Side-chain swaps in a nanobody modeled against a RelE/ParE family toxin

The starting design was a nanobody (VHH), modeled with its CDR2 lying along a strand of a type II toxin-antitoxin system RelE/ParE family toxin from Chitinophagaceae. All structures were computed rather than measured, so every effect on binding is a prediction. Residues are numbered sequentially along each chain, not by an antibody scheme.

Target: MASKPKEIIVSPLAAKDLDELYHYLQSEFEQIAVEKFNKKWISFLAVIATHPRLFPILNKQKNLRKYAIHPKTLIVYKPSVRAIEIVTVFNNRQNPKNLKLLISRKK

Starting design: QVQLQESGGGLVQAGGSLRLSCAASGSISSDNIAGWYRQAPGKQREFVAISYEDIRVYAGSVKGRFTISRDNAKNTVYLQMNSLEPEDTAVYYCNVNKNGRSYWGQGTQVTVSA

The two are predicted to dock like this:
């Protein structure tokens, strides 16, 4: 019997990050760019839903993993027993130090 | 071209349940992205739930209370909403992505009273 994919929960931070990314793609590029991102996004979700530990560890203590969906765009997610949480969608061009702050052991 | 019509909204007391339906005028398949969004007065439209094949994605605020489902033979997407709270009050919009194009319904009002 094939196992069912895990449910995926998009955090408020990740939801805001995605909204900003979609808005940027729509304003700066054509609808085709939005389509390309959507395909990559759905493909990524399909993979982690069945293979939650496939991609590299970002922070072992917080059980965070990372995936570069695009050279400048990093997805941070947290697998658990019942579900997978999308924690943030980070764009390295904006401020690479913000990623360290988000995953800092302090606070 | 796809036209979407939401139904099932209304007034319900806190703790109650509603089931929203979204009927599509054209065929939809499991590899089309279908979802629900909502917009409260004075706020931006926010993501609620998405269905794509066997994958279900939920906003954290509705996890465990809302369930998205679909019946592709009937070209219909559903949102079962349980344990409703006043903060769930909004216009709920159906969305379908097909062949790279995004289609939206006109919305159905959900009002949750204390």
């Amino acid at each position: 019997m094939a196992s069912k994919p895990k449910e995926i929960i998009v955090s408020p931070l990740a939801a805001k990050d995605l909204d900003e990314l979609y808005h940027y793609l729509q304003s700066e590029f054509e609808q085709i760019a939005v389509e390309k991102f959507n395909k990559k996004w759905i493909s990524f979700l399909a993979v982690i839903a069945t293979h939650p530990r496939l991609f590299p560890i970002l922070n072992k203590q917080k059980n965070l993993r990372k995936y570069a969906i695009h050279p400048k765009t990093l997805i941070v997610y947290k697998p658990s027993v019942r579900a997978i949480e999308i924690v943030t969608v980070f764009n390295n061009r904006q401020n690479p130090k913000n990623l360290k702050l988000l995953i800092s052991r302090k606070k | 071209q796809v036209q979407l019509q939401e139904s099932g909204g209304g007034l319900v007391q806190a703790g109650g349940s509603l089931r929203l339906s979204c009927a599509a005028s054209g065929s939809i398949s499991s590899d089309n992205i279908a979802g629900w969004y909502r917009q409260a007065p004075g706020k931006q439209r926010e993501f609620v739930a998405i269905s794509y094949e066997d994958i279900r994605v939920y906003a954290g605020s509705v996890k465990g209370r809302f369930t998205i489902s679909r019946d592709n033979a009937k070209n219909t997407v559903y949102l079962q909403m349980n344990s409703l709270e006043p903060e769930d009050t909004a216009v709920y919009y159906c969305n379908v992505n097909k062949n790279g194009r995004s289609y939206w319904g006109q919305g159905t009002q959900v009002t949750v009273s204390a």

The binder's Arg56, Tyr58 and framework Gly60 formed backbone hydrogen bonds with target Ile8 and Val10, and its Phe47, Val57, Tyr58 and Lys63 rested against side chains of that strand. Binder Asp54 met target Pro5. On a helical surface of the target, Ile42 was covered by binder Ile33 and Tyr52, and Ala46 by binder Ile55. Each mutant was built on the best design so far, called the working design.

1. Once Val57Asn was in the sequence, predicted affinity was far lower. Val57, in CDR2, had rested against target Ile8, and the mutant could not be placed reliably. A polar amide probably suited this hydrophobic spot poorly, and asparagine also favors strand conformations less than valine.

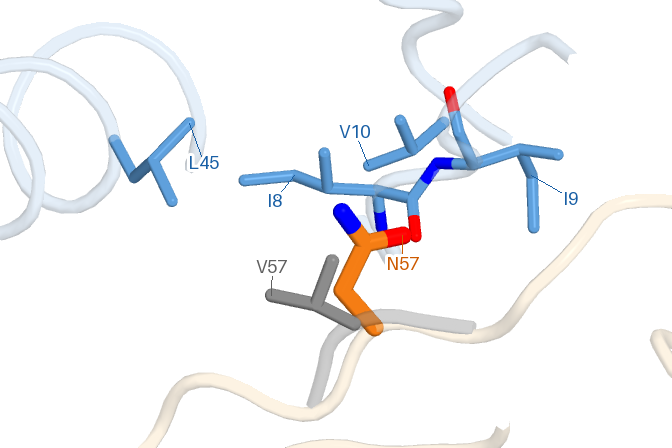
Val57Asn overlaid on the earlier pose near target Ile8, Ile9, Val10 and Leu45, with the old side chain gray, the new one orange and target residues blue. Here and below, any dashes link polar atoms that lie close in one sampled model; the description keeps to bonds found in a majority of the models.

2. The binder bearing Ile55Val + Arg56Leu outperformed the working design in prediction and replaced it. Val55 kept the contact with target Ala46 and added Pro5 and Ala49, while Leu56 preserved the backbone bond to target Ile8. Binder Tyr52 also reached target Ala46, and binder Val57 reached target Leu45. CDR2 seemed to sit more snugly, though neither swap could be credited alone.

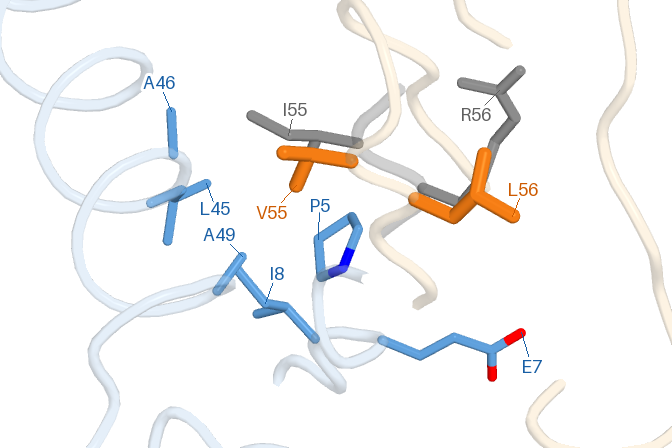
Ile55Val + Arg56Leu with target Pro5, Glu7, Ile8, Leu45, Ala46 and Ala49.

3. The Leu56Trp + Asn97His mutant's affinity probably sank far below that of the working design. Leu56 had been backbone-bonded to target Ile8, while Asn97, in CDR3, had only grazed target Asn38. No dependable pose emerged. The bulky indole may have disturbed the strand pairing, but the histidine could also have contributed.

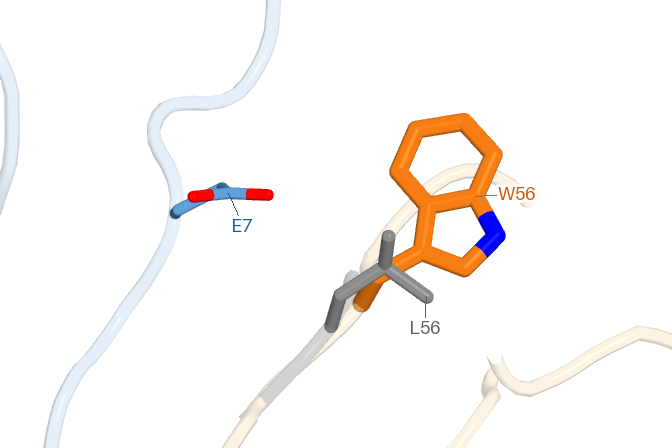
Leu56Trp beside target Glu7.

4. Leu56Tyr + Tyr58Pro, compared with the working design, was predicted to bind far more weakly. Both positions had paired with the target strand, and Tyr58 had also covered target Glu7 and Ile9. The mutant's placement was uncertain. Proline lacks an amide hydrogen and fits strands poorly, making it a plausible, though unisolated, cause.

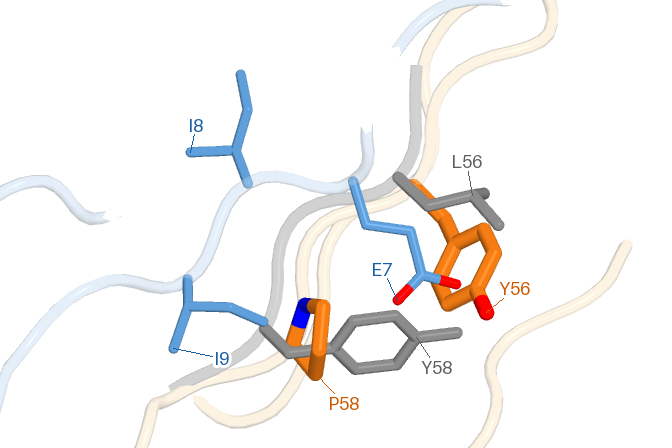
Leu56Tyr + Tyr58Pro overlaid on the earlier pose near target Glu7, Ile8 and Ile9.

5. Given Ile33Leu, modeled binding dropped sharply. This CDR1 position touched target Ile42 both before and after, but binder Val55 lost its contact with target Ala46. Leucine's different branching may have shifted the fit, although the contacts hardly explained so large a decline.

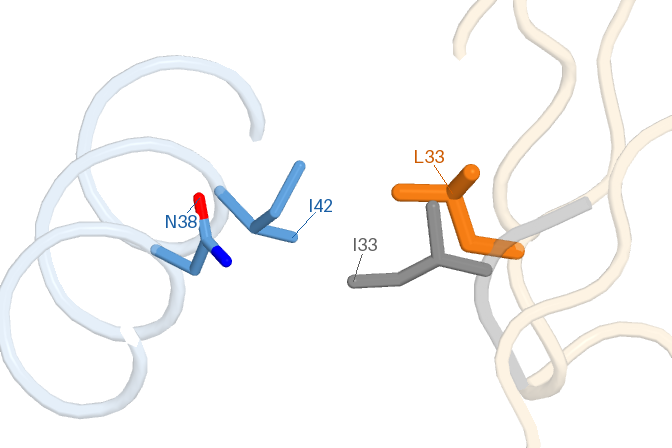
Ile33Leu with target Asn38 and Ile42.

6. There was reason to expect that Tyr52Gly + Leu56Met made binding much weaker. Tyr52 had spanned target Ile42 and Ala46, Leu56 had bonded to target Ile8, and the mutant found no credible pose. Glycine removed the ring covering that hydrophobic patch, which seemed likelier to matter than the mild change to methionine.

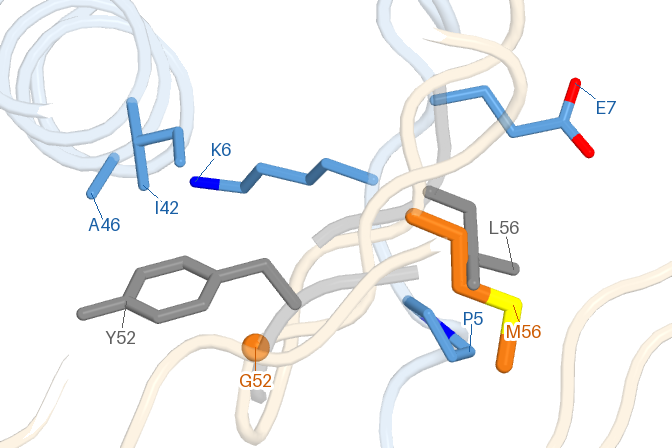
Tyr52Gly + Leu56Met with target Pro5, Lys6, Glu7, Ile42 and Ala46.

7. With Asp54Ser + Asn97Tyr in place, computed affinity was much lower. Ser54 only brushed target Pro5, which Asp54 had contacted fully, and binder Tyr58 lost target Ile9. Tyr97 lay against target Glu35 and hydrogen-bonded to its backbone, binder Ile50 gained target Ile42, and binder Lys63 formed a salt bridge with target Glu7. Added contacts were thus no guarantee of improvement.

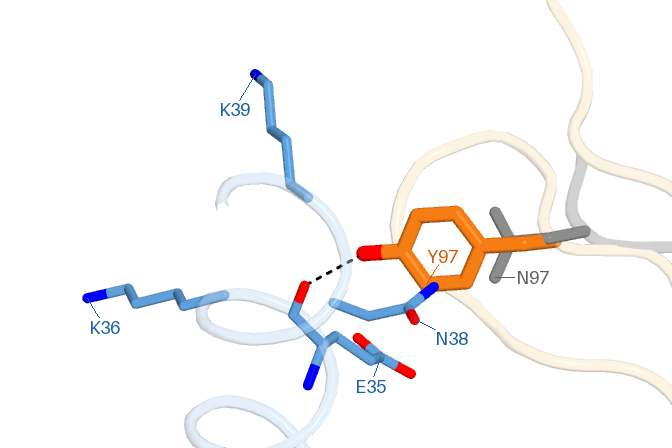
Asn97Tyr with target Glu35, Lys36, Asn38 and Lys39.

8. The binder carrying Ile33Gly + Asn97Thr fell far short of the working design in prediction. Gly33 nearly lost touch with target Ile42, and Thr97 only skimmed target Asn38 and Ile42. Binder Ser102 gained contact and a hydrogen bond with target Glu35, but binder Tyr58 lost target Ile9. The reduced hydrophobic contact may have outweighed the polar gain.

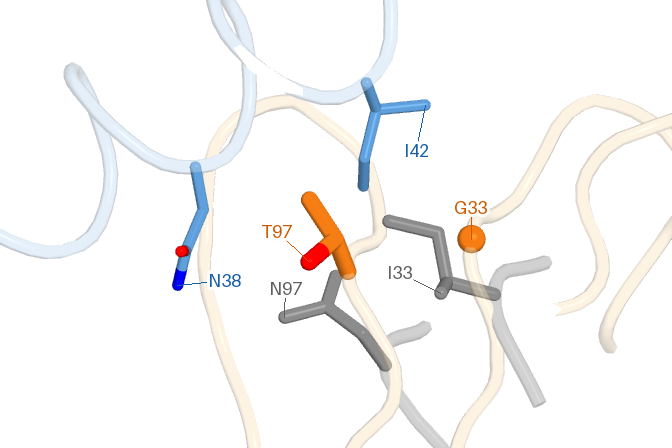
Ile33Gly + Asn97Thr with target Asn38 and Ile42.

9. The Ile33Ser + Val55Phe mutant's affinity probably fell well below that of the working design. Ile33 had covered target Ile42, and Val55 had nestled among target Pro5, Ala46 and Ala49. The model could not settle on a pose. Phenylalanine may have been too large for that niche, or serine too small to stand in for isoleucine.

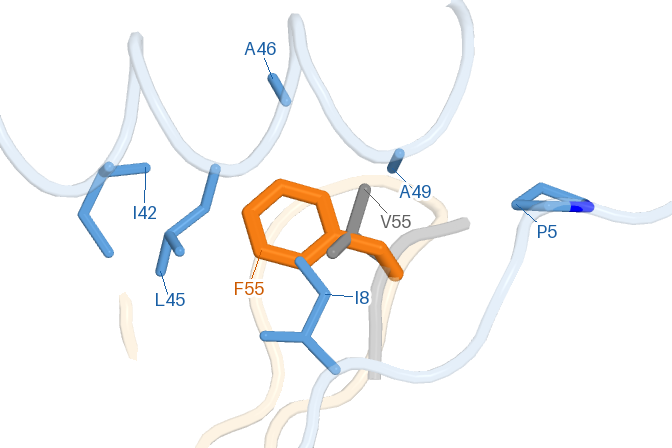
Val55Phe with target Pro5, Ile8, Ile42, Leu45, Ala46 and Ala49.

10. Tyr58Arg + Gly100Asn, set against the working design, was weaker in prediction. Arg58 kept the backbone bonds to target Ile8 and Val10 and formed a salt bridge with target Glu7, but gave up the ring's packing against Glu7 and Ile9. In CDR3, Gly100 had grazed target Glu35, and Asn100 did little more at Glu35 and Lys39. The charge pair apparently did not repay the lost packing.

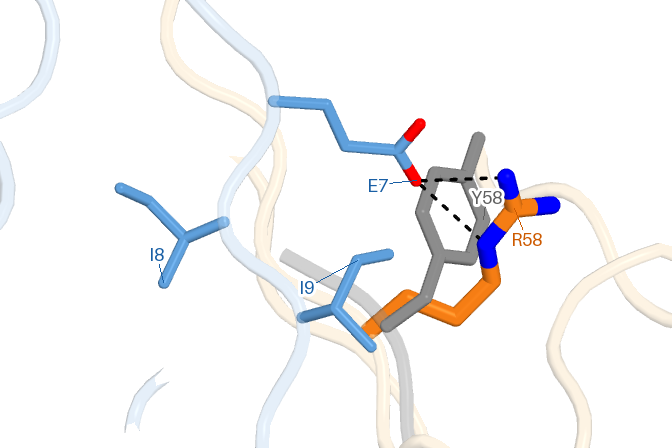
Tyr58Arg with target Glu7, Ile8 and Ile9.

11. Given Tyr58Asn, predicted binding dropped steeply. Tyr58 had lain across target Glu7 and Ile9, and without it no reliable complex was obtained. Asparagine can in principle make the same backbone bonds, so this single swap suggested that the side chain mattered too, through packing or strand preference.

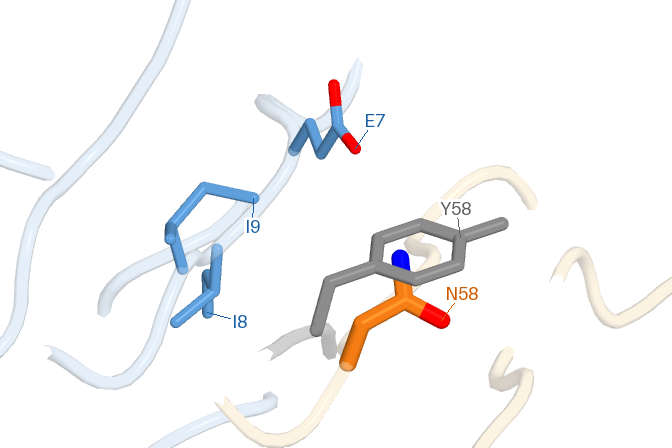
Tyr58Asn with target Glu7, Ile8 and Ile9.

12. There was reason to expect that Tyr52Leu + Asn97Asp weakened binding greatly. The mutant's pose was unresolved. Leucine may not have matched the ring's reach across target Ile42 and Ala46, while aspartate, replacing a residue that grazed target Asn38, may have been repelled by nearby target Glu35.

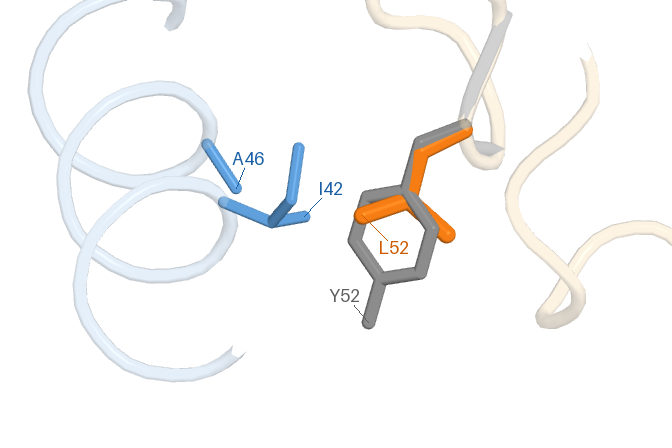
Tyr52Leu overlaid on the earlier pose near target Ile42 and Ala46.

13. Once Ile33Thr + Gly100Leu was in the sequence, predicted affinity was higher, and this became the working design. Where glycine had only brushed target Glu35, Leu100 lay against Ile32, Glu35, Lys36 and Lys39, presumably using the nonpolar stems of the charged residues. Thr33 touched target Ile42 only lightly, while binder Ile50 gained contact with it. The contacts pointed to leucine, but neither swap was tested alone.

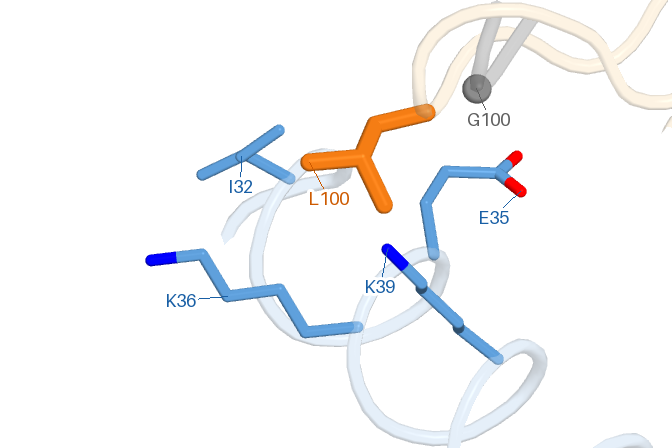
Gly100Leu with target Ile32, Glu35, Lys36 and Lys39.

14. The binder bearing Thr33Val + Tyr58Phe underperformed the working design in prediction. Val33 restored full contact with target Ile42, and Phe58 kept the backbone bonds and target Ile9 while adding Glu7. Binder Leu100 lost target Lys39. Each swap removed a hydroxyl, but the contacts did not clearly account for the decline.

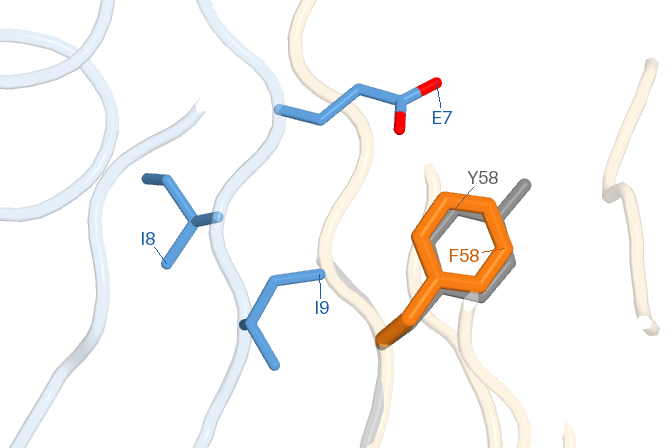
Tyr58Phe with target Glu7, Ile8 and Ile9.

15. The Leu56Phe + Tyr58Leu mutant's affinity probably sank far below that of the working design. Both positions had been backbone-bonded to the target strand, with Tyr58 also covering target Ile9, and no trustworthy pose remained. The result resembled earlier mutants that placed a ring at 56 or removed one at 58, so either swap could have been responsible.

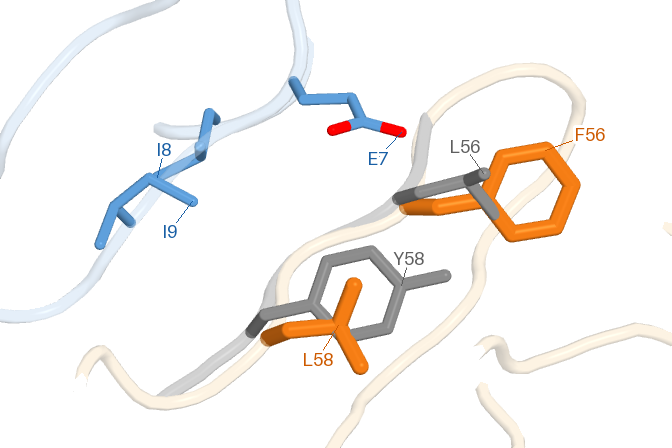
Leu56Phe + Tyr58Leu overlaid on the earlier pose near target Glu7, Ile8 and Ile9.

16. Asn97Arg, compared with the working design, was predicted to bind more strongly and was carried forward. Asparagine had only skimmed target Glu35 and Asn38, whereas the longer, positive arginine formed a salt bridge with Glu35 and lay against Asn38. These gains apparently outweighed the loss of binder Ile50's contact with target Ile42 and binder Leu100's with target Lys39.

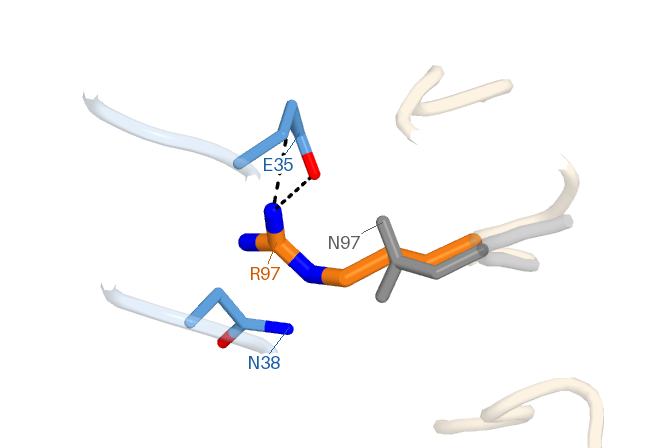
Asn97Arg with target Glu35 and Asn38.

17. Given Ile50Val, modeled binding stayed about level, and the working design was kept. Both side chains at this CDR2 position only grazed target Ile42, so removing a methyl group probably changed little.

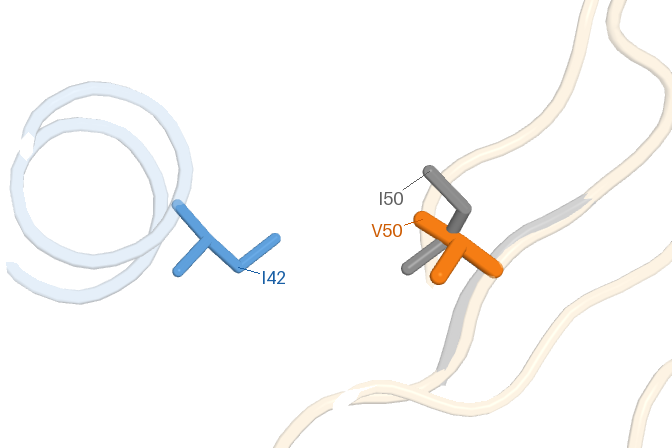
Ile50Val beside target Ile42.

The best design overall was mutant 16, carrying Ile33Thr + Ile55Val + Arg56Leu + Asn97Arg + Gly100Leu. Its interface was modeled with confidence, and it was predicted to bind far better than the starting design.

Final design: QVQLQESGGGLVQAGGSLRLSCAASGSISSDNTAGWYRQAPGKQREFVAISYEDVLVYAGSVKGRFTISRDNAKNTVYLQMNSLEPEDTAVYYCNVRKNLRSYWGQGTQVTVSA

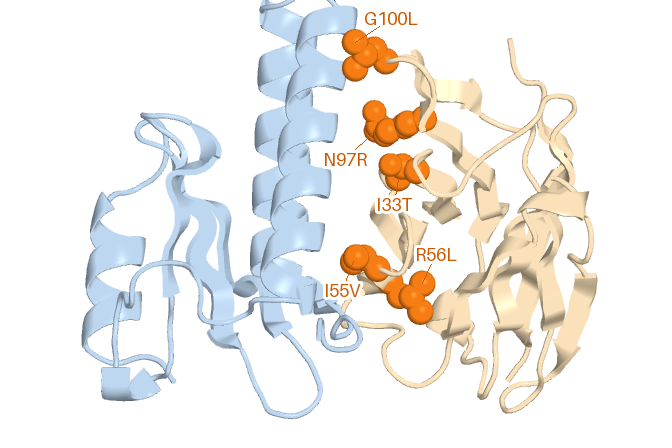
The whole final complex, with the target pale blue, the binder pale orange and side chains that differ from the start as orange spheres.

The predictions favored a binder that paired with the target's Ile8 to Val10 strand through the backbone of positions 56, 58 and 60, flanked by Phe47 and Lys63. They favored leucine at 56, valine at 57 against target Ile8 and Leu45, and tyrosine at 58 over target Glu7 and Ile9. On the helical surface, they favored a ring at 52 across target Ile42 and Ala46, a compact hydrophobic residue at 55, a long positive side chain at 97 for target Glu35, and an aliphatic one at 100 beside target Ile32 and Lys36. Threonine at 33 was acceptable alongside Leu100.

Single swaps argued against asparagine at 57 or 58 and leucine at 33. Paired swaps argued, less firmly, against aromatics at 55 or 56, glycine or serine at 33, aspartate at 97, and any replacement tried for Tyr52, Asp54 or Tyr58.